# Fitting a nanobody to a Bacillus carrier-domain protein

The target is a carrier domain-containing protein from Bacillus, and the binder is a nanobody of 118 residues. Both are numbered sequentially along the chains shown here. No binding has been measured: the structures are models, and every effect on binding described below is a prediction drawn from them.

Target sequence: MSTLKTVKENLIQSVIASVLAVISEKGLKPVEELKIDGSPVEYAGDVGMFISALIELHDIFELNFEIDLNEVGTKFLTIESLVEYFMIRIVDEKI

Starting nanobody: QVQLVESGGGLVQPGGSLRLSCVASGFNILFTDMNWFRQAPGKEREFVAGVGAVIDSTYYADSVKGRFTVSRDDAKNTVYLQMNSLKPEDTGVYYCKRESKRPERNLWGQGTQVTVSS

Structure prediction before any mutation:
Amino acid sequence: MSTLKTVKENLIQSVIASVLAVISEKGLKPVEELKIDGSPVEYAGDVGMFISALIELHDIFELNFEIDLNEVGTKFLTIESLVEYFMIRIVDEKI
Amino acid sequence: QVQLVESGGGLVQPGGSLRLSCVASGFNILFTDMNWFRQAPGKEREFVAGVGAVIDSTYYADSVKGRFTVSRDDAKNTVYLQMNSLKPEDTGVYYCKRESKRPERNLWGQGTQVTVSS
């Protein structure tokens, strides 16, 4: 019997909700206007606001910030890719 | 704002049960470790039980194993401590704590009194 615990069913939905909420706040756009295939940098308004969102999201998920700031504008082309990044980090760090 | 509020404490006879609640506001408990501590008069706060982020690993002080159960309800953003077979030595103020690797993010509730007495 493994001592590992099962990942909660709502984990991805909670990560999606957090990502959308923070991007919405930085870009001053309603969450309802953010699309999964849309650009998080554009939704945040600019690269600087997007970096601020990334920092806040790392705090929310209790992760160390390890993203190369020189790659930020090209690393996350969609909200989906941003969610996938955090899902991988959370699973790697907390399971 | 960001806070933890404990409830459910009270006076109970030895052998009795209580269920404590810790409601979190301003953050999502799914991503953080949540712990219960207690403080008896004249003593320092001591760890009682905790539940880990994401996968709900549970941990207990030796003195409460088998009697206390910690759990979380993510939908209500609430942590519970079910206390059974209570003893006078369980008397104290029970605190809920958000545990973070970054000390400035640690957060304590105000506490709820548990008194186990005849």
């Amino acid at each position: 019997m493994s001592t590992l615990k099962t990942v909660k069913e709502n984990l991805i939905q909670s990560v999606i909700a957090s990502v959308l909420a923070v991007i919405s706040e930085k870009g001053l756009k309603p969450v309802e206007e953010l699309k999964i295939d849309g650009s998080p940098v554009e939704y945040a308004g600019d690269v600087g606001m997007f970096i601020s969102a990334l920092i806040e999201l790392h705090d929310i998920f209790e992760l160390n910030f390890e993203i190369d700031l020189n790659e930020v504008g090209t690393k996350f082309l969609t909200i989906e890719s941003l969610v996938e990044y955090f899902m991988i980090r959370i699973v790697d760090e907390k399971i | 704002q960001v806070q933890l509020v404990e409830s459910g404490g009270g006076l109970v006879q030895p052998g009795g049960s209580l269920r404590l609640s810790c409601v979190a506001s301003g953050f999502n408990i799914l991503f953080t470790d949540m712990n219960w501590f207690r403080q008896a008069p004249g003593k320092e706060r001591e760890f009682v039980a905790g539940v880990g982020a994401v996968i709900d690993s549970t941990y207990y002080a030796d003195s409460v194993k088998g009697r206390f159960t910690v759990s979380r309800d993510d939908a209500k953003n609430t942590v519970y401590l079910q206390m059974n077979s209570l003893k006078p030595e369980d008397t104290g103020v029970y605190y809920c704590k958000r545990e973070s690797k970054r000390p400035e993010r640690n957060l304590w509730g105000q506490g709820t009194q548990v008194t186990v007495s005849s």

The starting design sits on a patch that is greasy in the middle and charged at the edges. From CDR1, F31 reaches into the target's S14, V15, I60, F61 and I90, with L30 against L11 and T32 against E62. From CDR2, V54 and I55 meet I95, V54 also touches K94, and D56 forms a salt bridge with K8. D74, in the framework, pairs with K8 too, while R72 brings a like charge close to it. From CDR3, R102 and R105 form salt bridges with the target's acids D59 and E62 respectively, and S100 hydrogen-bonds to E62.

Each round changes one or two binder residues in the best design so far, which is the baseline.

## T32Y+I55Q

Two binder loops change at once. T32 in CDR1 lies against the target's E62, and I55 in CDR2 lies against I95. How does this pair of changes alter binding to the target?

It is predicted to erode binding, so the baseline stays as it was. Y32 and Q55 keep their old neighbors, and the backbone of K101 gains a hydrogen bond to E62, though K101 also comes near the like-charged K94. Polar glutamine is probably a poorer partner for I95 than isoleucine, but the round cannot separate the two changes.

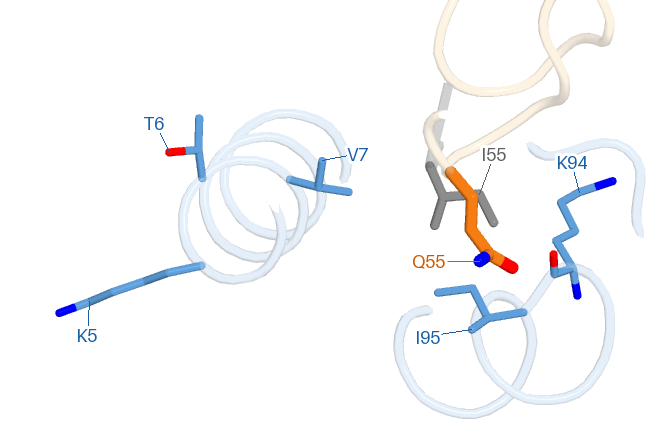
Close-up of I55Q near the target's K5, T6, V7, K94 and I95, with the old side chain in gray, the new one in orange and the target in blue. The close-ups each come from a single predicted structure, whose polar contacts are dashed; the description keeps to bonds found in a majority of the models.

## T32R

Position 32 changes alone this time, from the small T32 beside E62 to a long, positively charged arginine. Is this variant predicted to bind the target more strongly?

No, it appears to bind far more weakly, and the baseline is kept. The model offers no placement of R32 that can be trusted. Opposite charges should attract here, so the contacts leave the result unexplained.

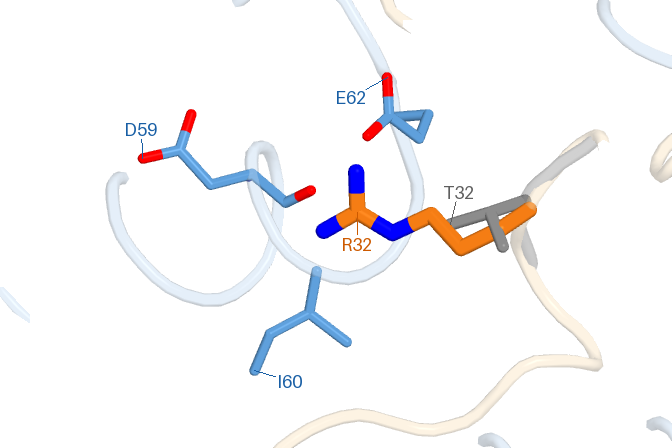
Close-up of T32R, laid onto the earlier design's pose, near the target's D59, I60 and E62.

## F31H

F31 is the CDR1 residue with the most target contacts: S14, V15, I60, F61 and I90. Histidine keeps an aromatic ring but is smaller and more polar. With this change, how does the binder compare with the baseline?

It is expected to bind much worse, and F31 stays. H31 has no reliable modelled position, so there are no new contacts from which to read a reason.

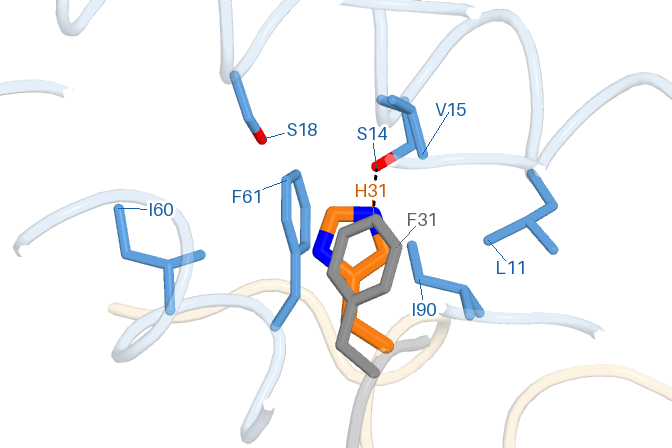
Close-up of F31H near the target's L11, S14, V15, S18, I60, F61 and I90.

## F31H+V54I

The same histidine now comes with a second change, in CDR2, where V54 rests against K94 and I95. Isoleucine is a slightly larger greasy side chain. What does the pair do to binding?

It is predicted to erode binding severely, and neither change is carried forward. Neither new side chain is placed reliably, so the contacts don't show what each contributes.

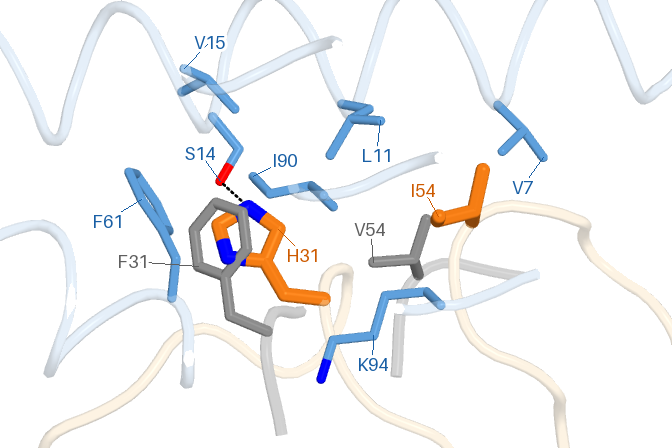
Close-up of F31H+V54I near the target's V7, L11, S14, V15, F61, I90 and K94.

## I55V

I55 touches the target's I95, and valine trims it slightly while keeping it greasy. Is the I55V variant predicted to bind more strongly?

No, it appears comparable, and the baseline keeps I55. V55 still meets I95 and adds K5 and T6. The backbone of F31 gains a hydrogen bond to K94, while R105 no longer rests against D59. Valine probably serves because it is still nonpolar.

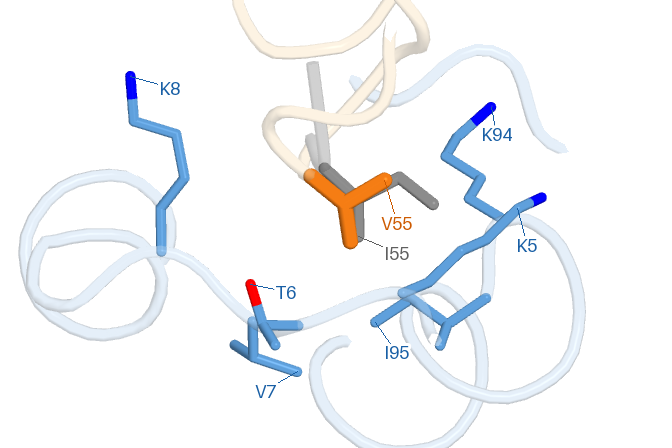
Close-up of I55V near the target's K5, T6, V7, K8, K94 and I95.

## A53V

A53, in CDR2, makes only a glancing contact with the target's K94. Valine adds a little bulk. How does the variant compare with the baseline?

It is expected to bind far worse, so A53 stays. V53 has no dependable position in the model. The extra size may be unwelcome, but no contact shows that directly.

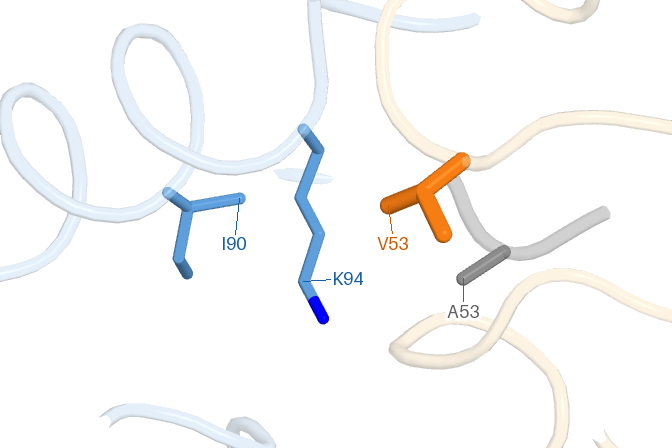
Close-up of A53V near the target's I90 and K94.

## N28P+D56G

N28, in CDR1, lightly grazes the target's S14, while D56, in CDR2, holds a salt bridge with K8. Proline is less polar than asparagine, and glycine has no side chain at all. How does this pair affect binding?

It is predicted to boost binding, and both changes join the baseline. P28 now rests against I60, G56 has no lasting contact, and D74 gains a hydrogen bond to N10. The nonpolar contact at I60 may help make up for the lost salt bridge, though the two changes are not tested apart.

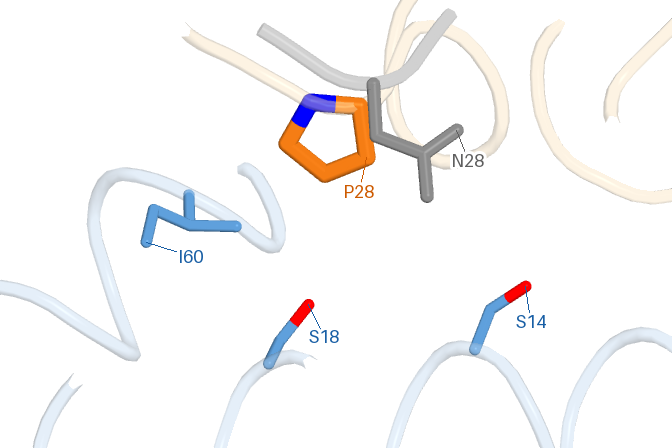
Close-up of N28P near the target's S14, S18 and I60.

## V54A+I55T

In the new baseline V54 touches L11, K94 and I95, and I55 touches I95. Alanine is smaller, and threonine is more polar. Is this variant predicted to bind more strongly?

No, it appears to bind far more weakly, and V54 and I55 are retained. Neither replacement is placed with any certainty. Together they offer less greasy surface to L11 and I95, a likely reason for the loss.

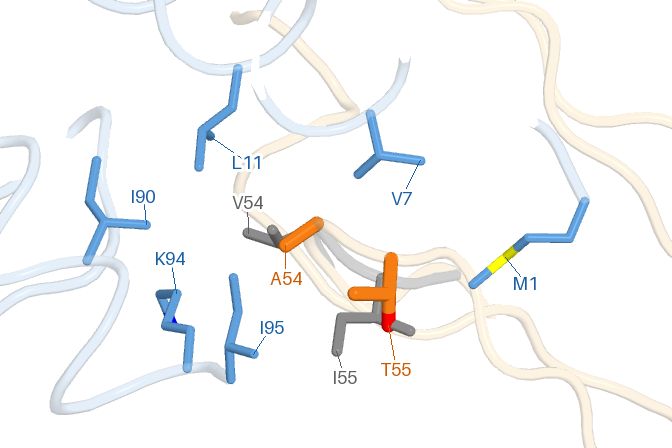
Close-up of V54A+I55T near the target's M1, V7, L11, I90, K94 and I95.

## P28K+R105S

P28 sits against I60. R105, in CDR3, forms salt bridges with both D59 and E62 and hydrogen-bonds to the backbone of D59. After these two changes, how does the binder compare with the baseline?

It is expected to bind much worse, so P28 and R105 remain. Neither K28 nor S105 has a trustworthy position. Uncharged serine cannot form salt bridges with the two acids, which probably matters, but lysine's share is unknown.

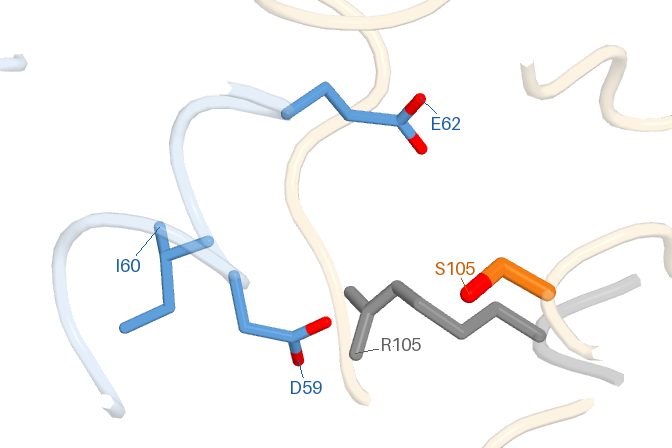
Close-up of R105S near the target's D59, I60 and E62.

## L30I+V54I

L30 lies against the target's L11, and V54 against L11, K94 and I95. Both changes keep the side chains greasy and alter only their shape or size. What happens to binding?

The prediction is a gain, and the baseline now carries I30 and I54 as well as P28 and G56. I30 touches N10 in addition to L11, and I54 keeps L11 and I95 but lets go of K94. Isoleucine seems to suit this greasy surface, though credit cannot be divided between the two positions.

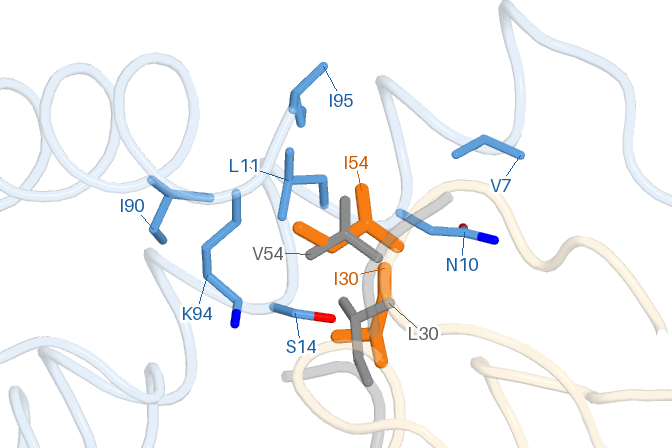
Close-up of L30I+V54I near the target's V7, N10, L11, S14, I90, K94 and I95.

## F31Y+R105N

F31 now touches L11, S14, V15, I60, F61 and I90, while R105 pairs with E62 and holds D59. Tyrosine adds a hydroxyl group, and asparagine gives up arginine's charge. Is the variant predicted to bind more strongly?

No, it appears comparable, and the baseline is unchanged. Y31 keeps L11, I60 and F61 and hydrogen-bonds to S14 and the backbone of V15. N105 hydrogen-bonds to D59 and E62, R98 forms a salt bridge with E62, and R102 also moves against E62. These polar contacts may offset the lost charge at 105.

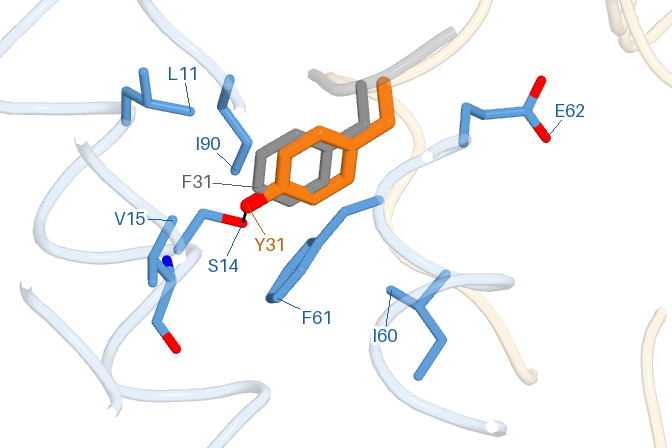
Close-up of F31Y near the target's L11, S14, V15, I60, F61, E62 and I90.

## A53V, on the newer baseline

The valine tried earlier returns in a changed setting, where A53 has no lasting contact with the target. How does the binder compare with the baseline this time?

It is expected to bind worse, and A53 stays. V53 has no lasting contact either, so the interface does not explain the drop. An indirect effect within the nanobody is possible.

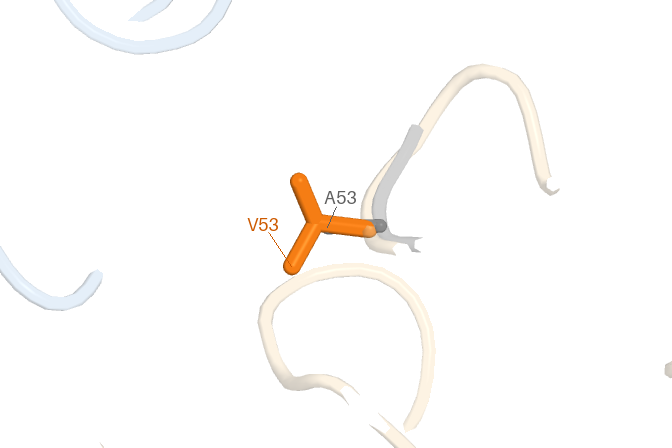
Close-up of A53V, with no target residue close enough to be drawn.

## R102Y

R102, in CDR3, forms a salt bridge with the target's D59. Tyrosine replaces that charge with an aromatic ring. How does the change affect binding?

It is predicted to erode binding, so R102 is kept. Y102 rests against E62 and hydrogen-bonds to the backbone of N64. R105 takes up a salt bridge with D59, but I30 loses its contact with L11. The likely cost is one positive charge fewer beside two acids.

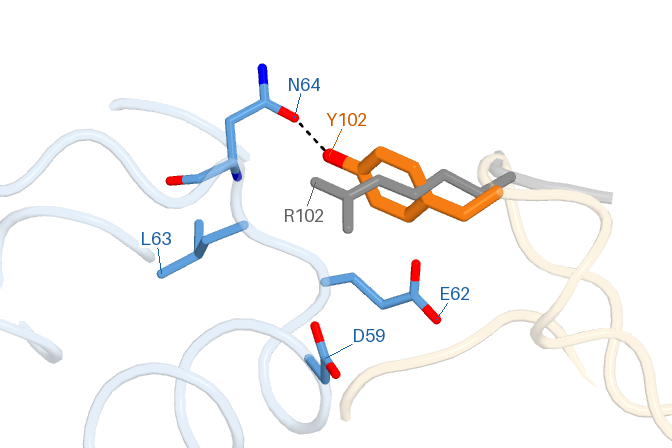
Close-up of R102Y near the target's D59, E62, L63 and N64.

## I54V+R105G

I54 touches L11 and I95, and R105 again holds D59 and E62. Valine takes position 54 back to its original residue, while glycine removes the side chain at 105. Is this variant predicted to bind more strongly?

No, it appears to bind more weakly, and the baseline holds. V54 touches L11, K94 and I95, but G105 has no lasting contact. Losing arginine's charge is a plausible cause, though the round does not isolate it.

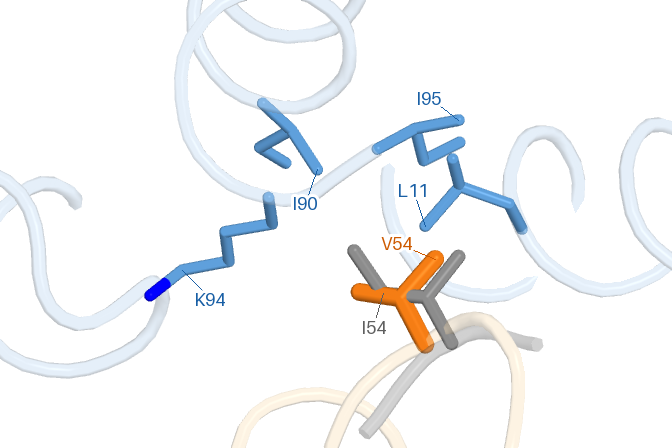
Close-up of I54V near the target's L11, I90, K94 and I95.

## F31H, on the newer baseline

Histidine returns at position 31, where F31 touches L11, S14, V15, I60, F61 and I90. The surroundings now include P28, I30, I54 and G56. How does the variant compare with the baseline?

It is expected to bind better, and H31 joins the baseline. It hydrogen-bonds to S14 and stays against I60 and F61, giving up L11, V15 and I90. A ring that is both aromatic and polar may suit this mixed spot. The contacts do not settle why the same change fared so badly in the starting design.

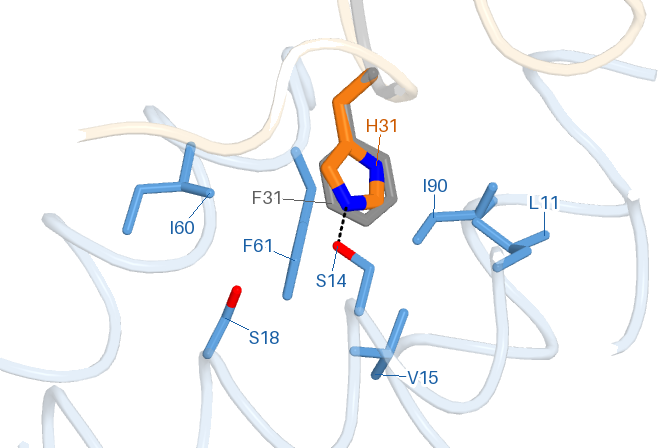
Close-up of F31H near the target's L11, S14, V15, S18, I60, F61 and I90.

## R105S

Serine now replaces R105 on its own. The arginine forms salt bridges with D59 and E62 and hydrogen-bonds to the backbone of D59. What does the change do to binding?

It is predicted to erode binding badly, and R105 stays. S105 keeps no lasting contact with the target. A short, uncharged side chain probably cannot replace arginine between two acids.

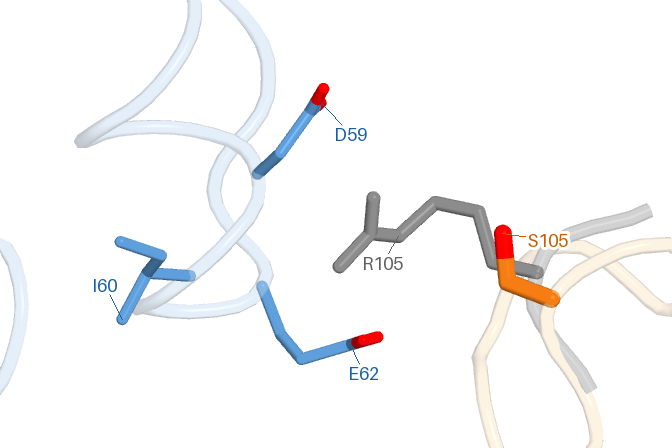
Close-up of R105S near the target's D59, I60 and E62.

## I54E

I54 touches the greasy L11 and I95, with the positively charged K94 nearby. Glutamate brings a negative charge to this position. Is the I54E variant predicted to bind more strongly?

Yes, it appears to bind more strongly, and E54 enters the baseline. It forms a salt bridge with K94 while still touching L11, I90 and I95. The backbone of H31 gains a hydrogen bond to K94, and K101 no longer crowds that lysine. Opposite charges meeting at K94 are the likely reason.

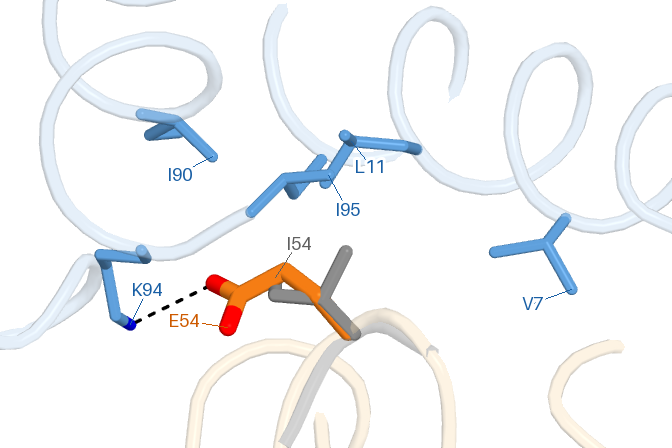
Close-up of I54E near the target's V7, L11, I90, K94 and I95.

## I30K+S100D

I30 rests against N10 and L11, and S100 hydrogen-bonds to E62. Lysine puts a charge in the first spot, and aspartate puts one in the second. With both in place, how does the binder compare with the baseline?

It is expected to bind far worse, and both changes are dropped. Neither new residue has a dependable position. Aspartate would bring a negative charge toward E62, and lysine would bring one toward greasy L11. Either could hurt, and the round cannot say which does.

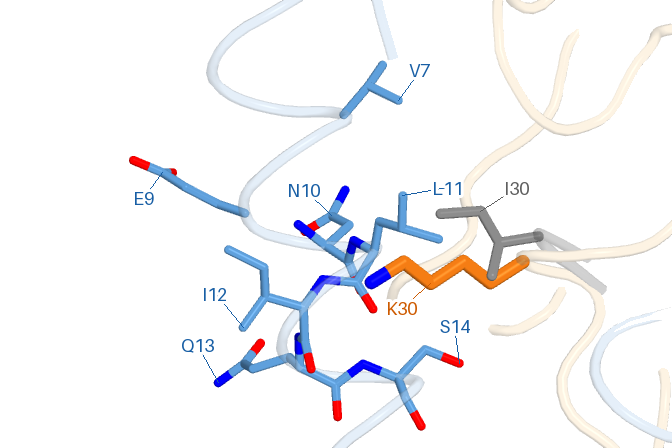
Close-up of I30K, laid onto the earlier design's pose, near the target's V7, E9, N10, L11, I12, Q13 and S14.

## The best design

The best design is the baseline that came out of the I54E round. It differs from the start by N28P, L30I, F31H, V54E and D56G, and is predicted to bind far better.

Best design: QVQLVESGGGLVQPGGSLRLSCVASGFPIIHTDMNWFRQAPGKEREFVAGVGAEIGSTYYADSVKGRFTVSRDDAKNTVYLQMNSLKPEDTGVYYCKRESKRPERNLWGQGTQVTVSS

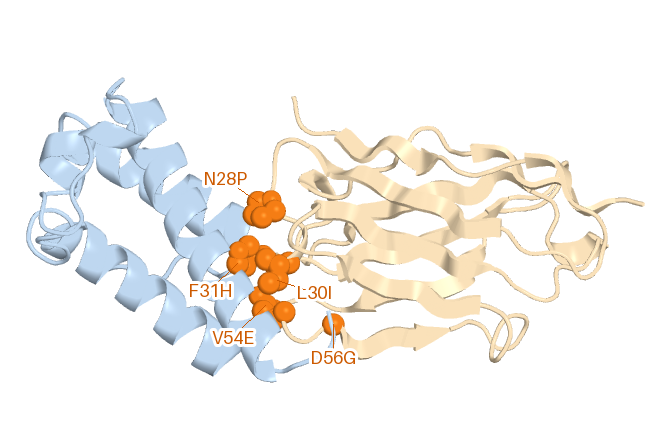
The whole final complex, with the target in pale blue, the binder in pale orange and the side chains that differ from the start as orange spheres.

## What this target wants from a binder

The predictions favor a binder that matches both the greasy and the charged parts of this patch. Beside the acids D59 and E62, they favor arginine at 102 and 105. Serine at 105 costs a great deal on its own. Asparagine held level there, but only alongside F31Y.

Near K94, glutamate at 54 is favored, since it pairs with the lysine and still touches L11 and I95. Next to it, 55 should stay greasy: valine matches isoleucine, while glutamine and threonine appeared only in losing pairs.

In CDR1, the winning combinations put proline at 28 against I60 and isoleucine at 30 against L11, though neither was tested alone. Position 31 calls for an aromatic ring. Histidine is best in the later design but did badly in the starting one, so its value depends on its surroundings. Threonine at 32 is best left alone, as arginine there is predicted to be very costly.

Alanine at 53 should also stay, since valine lost both times for reasons the contacts do not show. The salt bridge from D56 to K8 looks dispensable, at least when N28P comes with its loss. Finally, it seems wise to avoid a negative charge at 100, near E62, and a positive one at 30, near L11, though those two were tested only together.